# Shaping an antibody against a helix-turn-helix regulator

The target is a helix-turn-helix transcriptional regulator from Eubacteriales: MFSKTIFGERIKELRKSHSLTQQDVAAHLHLTRTQVSDMENGKSTTSIERLYMLTLYFDVSADYLLGLSDEPKRR

The starting antibody Fv, numbered sequentially along each chain, is: VH: QVQLVQSGAELKKPGASVKLSCKASGYTFIKGHISWVKQATGQGLEWIGEIIPLMDDTYYNEKFKGRATLTADKSTSTAYMELRSLRSEDSAVYFCARGEKKPAFDIWGTGTTVTVSS VL: DIQMTQSPSSLSASVGDRVTITCKASDHIDKDLAWYQQKPGQAPRLLISGNFKLETGVPSRFSGSGTGKDYTLTISSLQPEDFATYYCQQYYNYPWTFGGGTKVEIK

Backbone model:
Amino acid sequence: MFSKTIFGERIKELRKSHSLTQQDVAAHLHLTRTQVSDMENGKSTTSIERLYMLTLYFDVSADYLLGLSDEPKRR
Amino acid sequence: QVQLVQSGAELKKPGASVKLSCKASGYTFIKGHISWVKQATGQGLEWIGEIIPLMDDTYYNEKFKGRATLTADKSTSTAYMELRSLRSEDSAVYFCARGEKKPAFDIWGTGTTVTVSS
Amino acid sequence: DIQMTQSPSSLSASVGDRVTITCKASDHIDKDLAWYQQKPGQAPRLLISGNFKLETGVPSRFSGSGTGKDYTLTISSLQPEDFATYYCQQYYNYPWTFGGGTKVEIK
């Protein structure tokens, strides 16, 4: 089952592990800092295009971000 | 090696248009944003705008909105800036620059000199 | 727009000197600030990105500090290759804006 909480928690952890701020992510995705905060806290999701950008940005699989896999590595 | 290769110098008359190119190599083009930055002779730096190539999404400095158009061709990994209705104060070096993980510009092109004279 | 006021506009210094350059933002920018070095006839080079992250290949004598609206670039021991113009740039809110630059010249 898709979980906004898992999606947001994985993005937050990836951001922190890359030593990035919420503004760094916001500017990259053309979102506001509030929109990134809401996403990380499980209050909202994002577009397919932005999900694709996140996989490239963090070098992780979409399956990992969507909670379909616990393996972050892209194939 | 990551590079942004810019088109050659331009000499234009007032009222004309110019279209500058910025070809990216050495990285996945859609991973980064391309910004354009103006530097008039002996002056500081001024941000014109940016494009997100994946989404063709742009953001403009209001000072240039209506005169500047940013585009990208993902198939050639090339960003473009068109500046219309040129004036003498548009004479400057124009840089393209990449932001990837952070909006800060980690890679810069070598710049294209645009000269507008009557 | 967030204005970046950089000072001094120029300074003269000797090799080995400690140099500080300041940027004041017109509004809070929460450490979303970069520093660039530019030598004549060249493109700017990124030295420090947000939260004072030193870029790969940049000597450790460069450091950034500050909070809120007030930010400083420090060169702990100036070297011959450091004579250049330095710019700050905020990326907290659009449009991105640069300081006016600080030219560091040999004394």

Every complex described here is a computed model, and every binding outcome is a prediction rather than a measurement.

## The CDR3 loops and heavy CDR2

Q: What happens with arginine in place of heavy Lys102, arginine in place of light Lys53 and phenylalanine in place of light Tyr94?

A: Predicted binding is stronger, and this design becomes the parent for later trials. In CDR3, heavy Arg102 keeps lysine's packing against target Leu20 and Asp24 and adds hydrogen bonds to the target backbone at His18 and Ser19. Arginine's reach and multiple donors may explain the gain, though no replacement is tested alone. Light Phe94 trades a hydrogen bond to target His30 for packing, while light position 53 has no steady contact before or after.

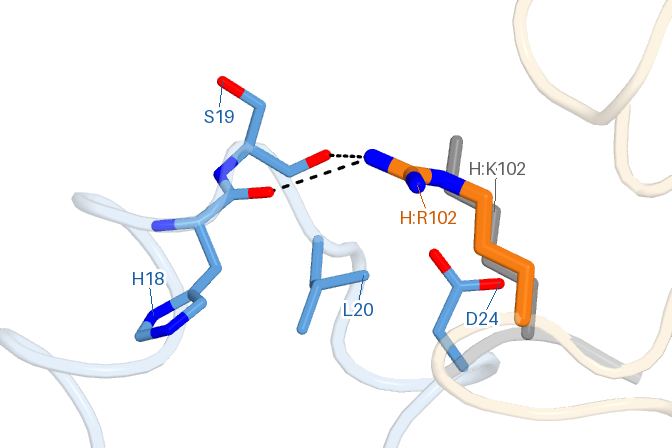
Arginine (orange) in place of heavy Lys102 (gray), with target His18, Ser19, Leu20 and Asp24 in blue. Only one of the repeated predictions is pictured each time, with dashes for its possible hydrogen bonds; only those that persist from model to model count as bonds in the text.

Q: How about isoleucine in place of heavy Leu54 and alanine in place of light Phe94?

A: This is a much poorer predicted binder. In CDR2, heavy Leu54 rests against target Tyr52, Met53 and Leu56, and the differently branched isoleucine misses the methionine. Light Ala94 loses target His30, and the new hydrogen bonds from heavy Arg102 disappear.

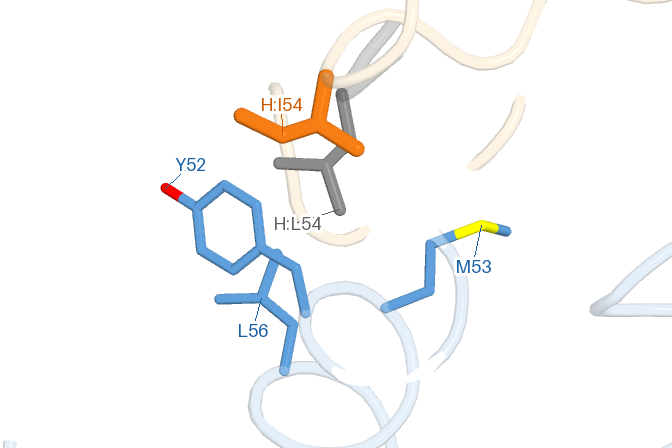
Isoleucine in place of heavy Leu54, with target Tyr52, Met53 and Leu56.

Q: What if isoleucine in place of heavy Leu54 comes with arginine in place of heavy Glu50 and isoleucine in place of light Tyr92?

A: The combination is expected to hurt greatly. In the parent, heavy Glu50 hydrogen-bonds to target His30, and light Tyr92 lies against target Arg33. Reversing the glutamate's charge could spoil its bond, but the variant cannot be placed reliably on the target.

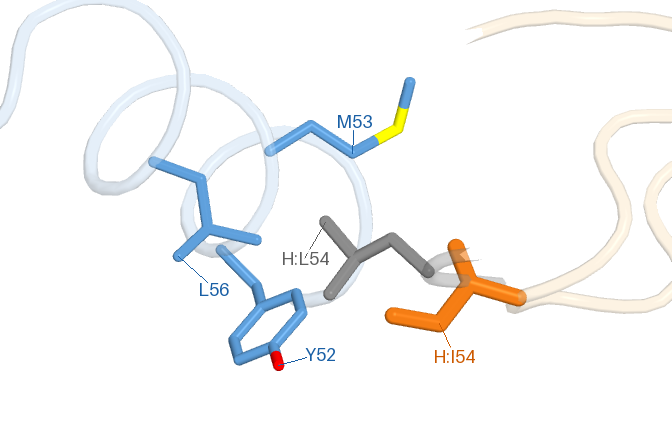
Isoleucine in place of heavy Leu54, shown beside target Tyr52, Met53 and Leu56.

Q: What comes of methionine in place of heavy Glu50, arginine in place of heavy Ile52 and leucine in place of heavy Pro103?

A: Predicted binding is far weaker, and the modelled arrangement is uncertain. The replacements remove a hydrogen-bond partner for target His30, put a charge where isoleucine meets target Met53, and take away the proline ring lying on target Asp24 and Ala27. Any of these could contribute.

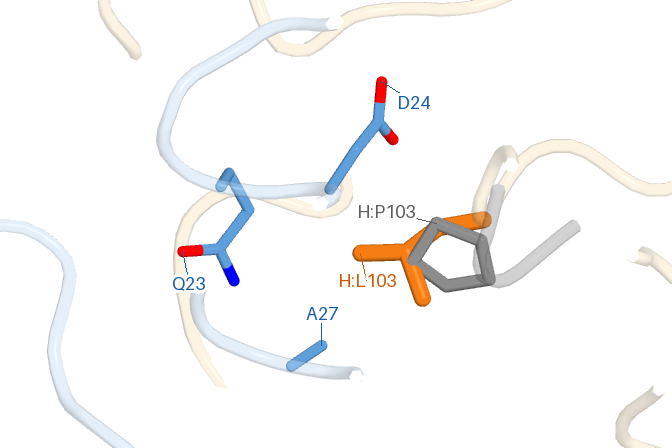
Leucine in place of heavy Pro103, with target Gln23, Asp24 and Ala27.

## Around target Gln23, His30 and Met53

Q: How does the parent respond to glutamine in place of heavy Tyr59, glutamine in place of light Tyr91 and aspartate in place of light Tyr92?

A: It becomes a far poorer predicted binder. Heavy Tyr59 normally touches target His30, while both light CDR3 tyrosines hydrogen-bond to target Gln23 through their backbones. Their rings may help position that loop, although no dependable model shows what happens without them.

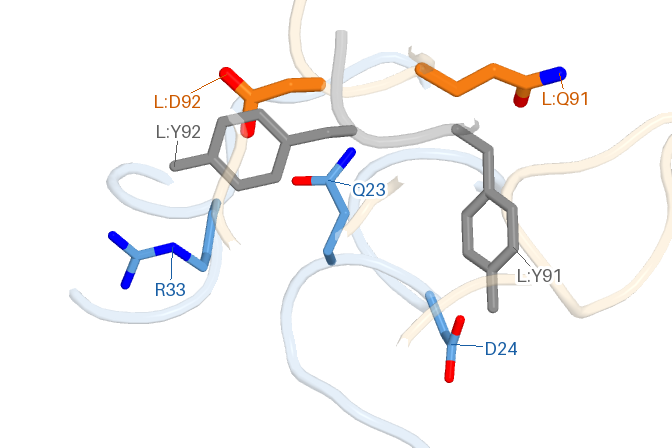
Aspartate in place of light Tyr92 and glutamine in place of light Tyr91, with target Gln23, Asp24 and Arg33.

Q: And isoleucine in place of heavy Glu50, with phenylalanine in place of both heavy Leu54 and heavy Tyr59?

A: These replacements are expected to hurt badly. Polar groups vanish beside target His30, and a bulky ring may crowd target Tyr52 and Met53. This reasoning rests on the parent, since the variant's own contacts are uncertain.

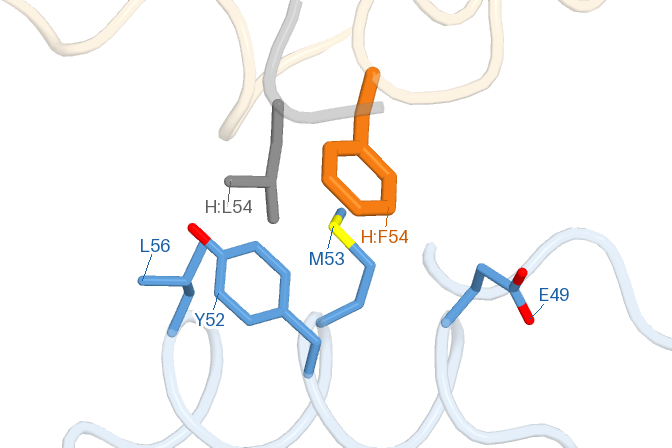
Phenylalanine in place of heavy Leu54, with target Glu49, Tyr52, Met53 and Leu56.

Q: What about alanine in place of heavy Leu54 and leucine in place of heavy Pro103?

A: Predicted binding is much weaker. Alanine loses target Met53 and only grazes Tyr52 and Leu56, suggesting it is too short to cover this hydrophobic patch. Heavy Leu103 keeps the contact with target Ala27 but gives up Asp24.

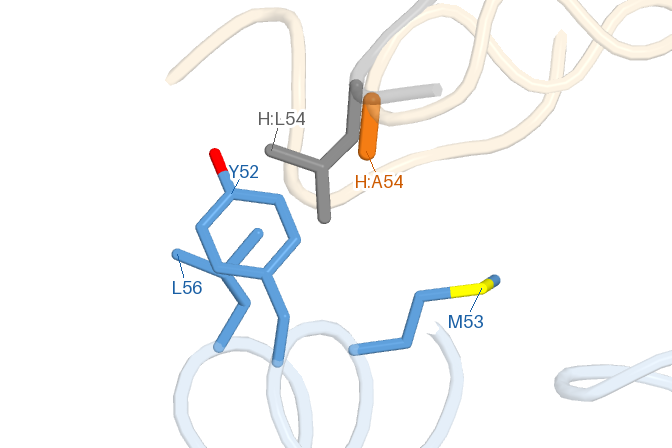
Alanine in place of heavy Leu54, with target Tyr52, Met53 and Leu56.

Q: What follows from valine in place of heavy Tyr59 and glutamate in place of heavy Pro103?

A: The result is a much poorer predicted binder, with no trustworthy placement. Glutamate brings a negative charge to a position touching target Asp24, so repulsion is plausible. Valine may also fall short of target His30, which tyrosine reaches.

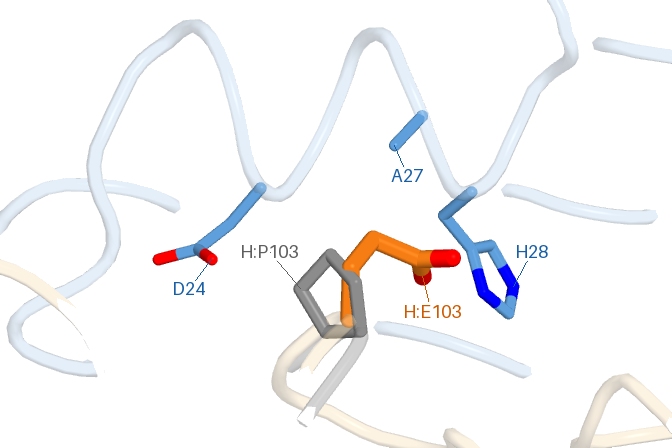
Glutamate in place of heavy Pro103, with target Asp24, Ala27 and His28.

Q: How does a trial fare with phenylalanine in place of heavy Glu50, asparagine in place of heavy Leu54 and valine in place of light Tyr92?

A: Predicted binding weakens sharply, and the new contacts are unresolved. Phenylalanine cannot reproduce glutamate's hydrogen bond to target His30. Polar asparagine probably suits the patch around target Met53 poorly, and valine offers target Arg33 less surface.

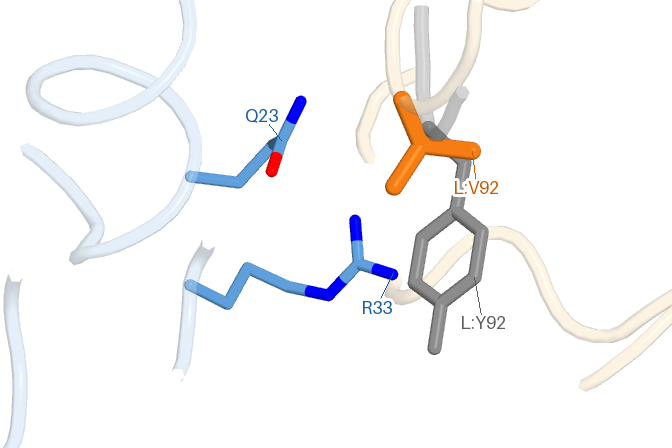
Valine in place of light Tyr92, overlaid on the parent's pose, with target Gln23 and Arg33.

Q: What is the effect of leucine in place of heavy Ile30, arginine in place of heavy Glu50 and alanine in place of heavy Met55?

A: Together they are expected to hurt severely. In the parent, heavy Ile30 of CDR1 just brushes target Leu56, while heavy Met55 spans target Glu49, Tyr52 and Met53. Lost packing or the charge reversal beside target His30 could be responsible, but the model is too uncertain to say.

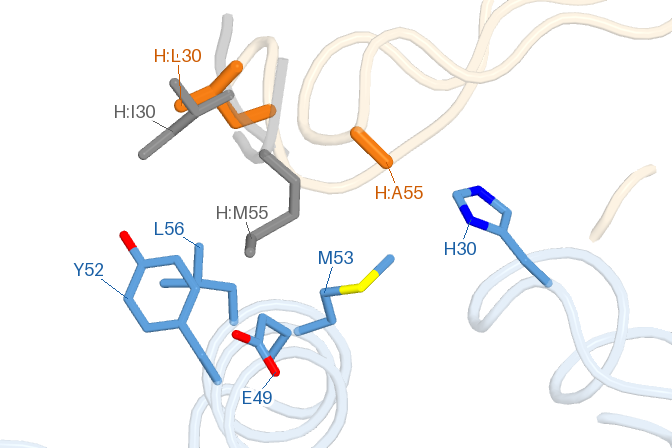
Alanine in place of heavy Met55 and leucine in place of heavy Ile30, with target Glu49, Tyr52, Met53 and Leu56.

## Heavy CDR3 and its neighbours

Q: What happens with phenylalanine in place of heavy Tyr59, glycine in place of heavy Pro103 and asparagine in place of light Tyr92?

A: Predicted binding is far weaker. Heavy Phe59 still meets target His30, but glycine exchanges proline's packing for a backbone hydrogen bond to target Asp24. Light Asn92 loses its backbone bonds to target Gln23 and Arg33, and light Asn93 also lets go of that arginine. Both CDR3 loops may be less well seated.

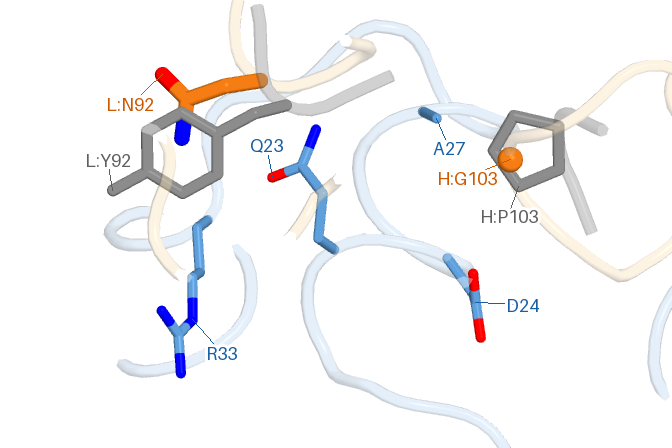
Glycine in place of heavy Pro103 and asparagine in place of light Tyr92, with target Gln23, Asp24, Ala27 and Arg33.

Q: How about isoleucine in place of heavy Leu54, tyrosine in place of heavy Lys101 and leucine in place of light Phe94?

A: This makes a much poorer predicted binder. Tyrosine adds packing against target Leu20 but loses the hydrogen bond from lysine's side chain to the backbone of target Tyr57. Heavy Ile54 slips off target Leu56 and light Leu94 off target His30, so the cost may be shared.

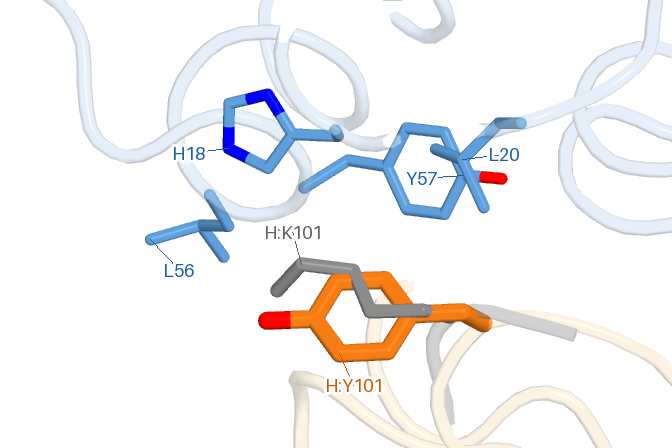
Tyrosine in place of heavy Lys101, with target His18, Leu20, Leu56 and Tyr57.

Q: And arginine in place of heavy Tyr59, serine in place of heavy Lys101 and methionine in place of light Trp96?

A: The set is expected to hurt a great deal. Heavy Arg59 still touches target His30, but serine holds target Tyr57 only through its own backbone, apparently lacking lysine's reach. Light Met96 loses the contact that tryptophan's broad ring makes with target Ala27.

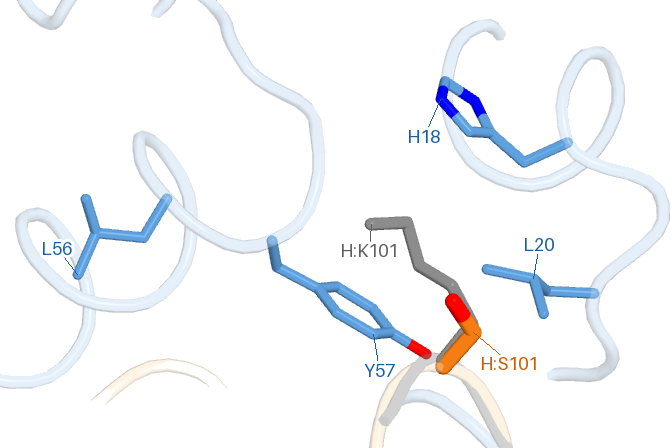
Serine in place of heavy Lys101, with target His18, Leu20, Leu56 and Tyr57.

Q: What does leucine do in place of both heavy Met55 and heavy Glu100?

A: The pair is expected to help, and both replacements enter the parent. Heavy Leu55 keeps target Glu49 and Met53 but leaves Tyr52. Heavy Leu100 retains its backbone hydrogen bond to target His28, which needs no glutamate side chain, and heavy His33 regains a bond to that histidine's backbone. Removing a negative charge might be favorable, but these contacts do not clearly explain the gain.

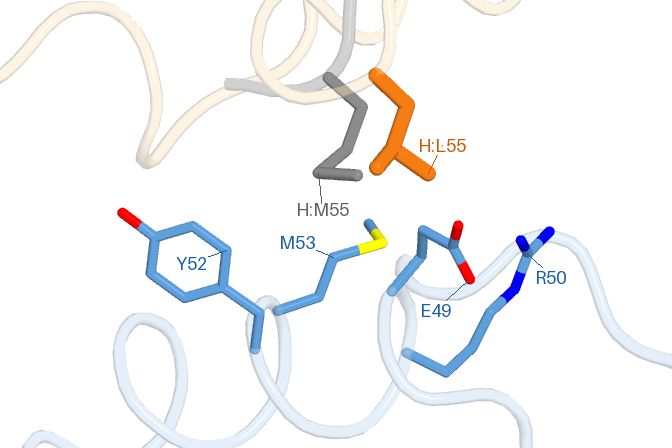
Leucine in place of heavy Met55, with target Glu49, Arg50, Tyr52 and Met53.

Q: What comes of threonine in place of heavy Ile30, phenylalanine in place of heavy Leu55 and asparagine in place of heavy Arg102?

A: Predicted binding is much weaker than the new parent's. There, heavy Arg102 forms a salt bridge with target Asp24, which neutral asparagine cannot supply. The other replacements may disturb packing at target Leu56, Glu49 and Met53, though no reliable structure confirms this.

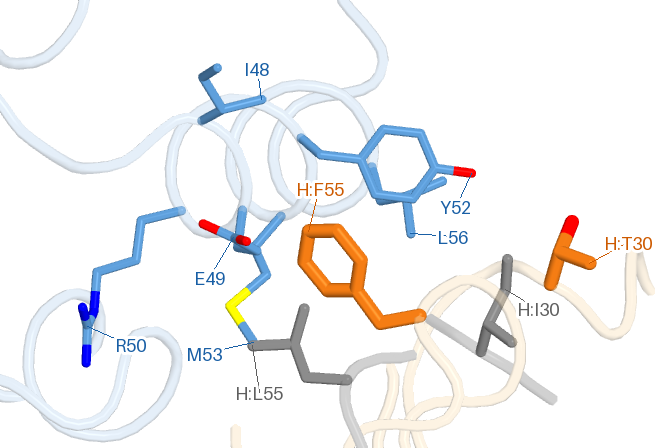
Phenylalanine in place of heavy Leu55 and threonine in place of heavy Ile30, with target Glu49, Tyr52, Met53 and Leu56.

## Target Leu29, His30 and Arg33

Q: What happens with methionine in place of heavy Ile52, arginine in place of light Tyr92 and tyrosine in place of light Phe94?

A: This is a better predicted binder, and all three carry forward. Where isoleucine touches target Met53, flexible heavy Met52 also reaches target Leu29 and His30, and heavy Asp57 regains a hydrogen bond to that histidine. This wider coverage may outweigh some packing lost by heavy Leu54 and Leu55, though the trial does not isolate it. Light Arg92 preserves the backbone bonds to target Gln23 and Arg33 and lies against the latter despite their like charges. The restored light Tyr94 only skims the target.

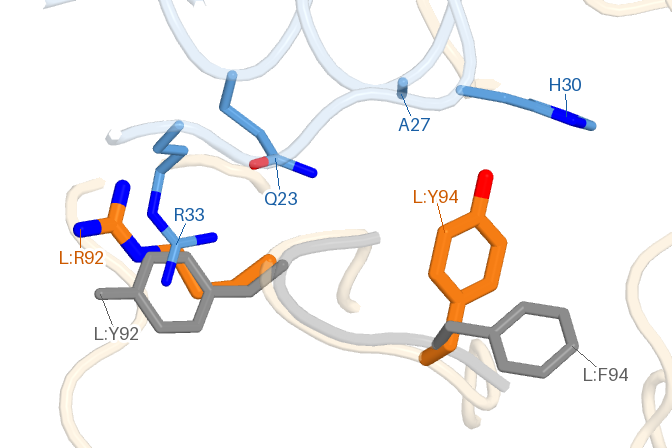
Arginine in place of light Tyr92 and tyrosine in place of light Phe94, with target Gln23, Ala27, His30 and Arg33.

Q: What about valine in place of heavy Lys31, with threonine in place of both heavy Met52 and light Arg53?

A: Predicted binding is weaker, so the parent stays. Heavy Val31 touches target Leu56 as lysine does, and light position 53 still has no steady partner. Heavy Thr52 hydrogen-bonds to target His30 but surrenders methionine's broad packing, which seems the likeliest cost.

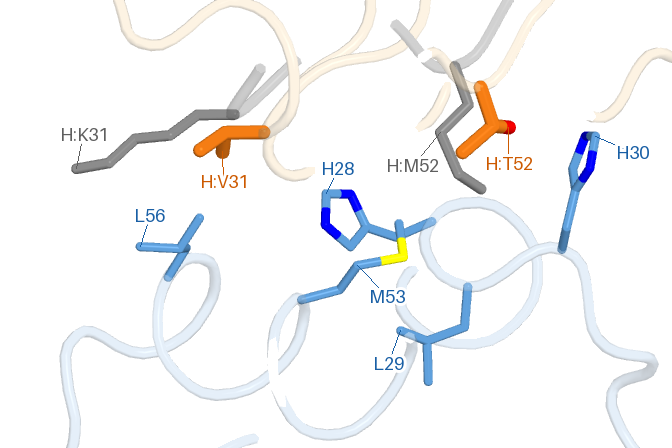
Threonine in place of heavy Met52 and valine in place of heavy Lys31, with target Leu29, His30, Met53 and Leu56.

## The whole interface

The best design, a far better predicted binder than the start, is: VH: QVQLVQSGAELKKPGASVKLSCKASGYTFIKGHISWVKQATGQGLEWIGEIMPLLDDTYYNEKFKGRATLTADKSTSTAYMELRSLRSEDSAVYFCARGLKRPAFDIWGTGTTVTVSS VL: DIQMTQSPSSLSASVGDRVTITCKASDHIDKDLAWYQQKPGQAPRLLISGNFRLETGVPSRFSGSGTGKDYTLTISSLQPEDFATYYCQQYRNYPWTFGGGTKVEIK

Its interface is modelled with confidence. It differs from the start by heavy Met52, Leu55, Leu100 and Arg102, and by light Arg53 and Arg92.

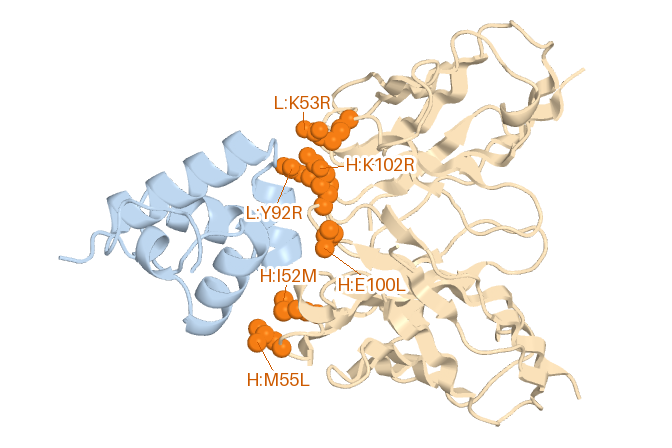
The final complex, with the target pale blue, the binder pale orange and side chains that differ from the start as orange spheres.

Around target His30, the predictions favor hydrogen-bond partners at heavy Glu50 and Asp57, a ring at heavy Tyr59 and a long, flexible hydrophobic side chain at heavy position 52. Leucines at heavy positions 54 and 55 suit the target helix bearing Glu49, Tyr52 and Met53.

In heavy CDR3, they favor Lys101 reaching target Tyr57, and heavy Arg102 and Pro103 supplying positive charge and compact packing at target Asp24. Light CDR3 contributes backbone bonds to target Gln23 and Arg33, with a large tyrosine or arginine at light position 92, while light Trp96 covers target Ala27.

Because the replacements come in groups, each preference is an inference. Still, the predictions argue against replacing heavy Glu50, Leu54, Tyr59 or Pro103, shortening the basic side chains of heavy CDR3, or trading the light CDR3 rings for smaller side chains.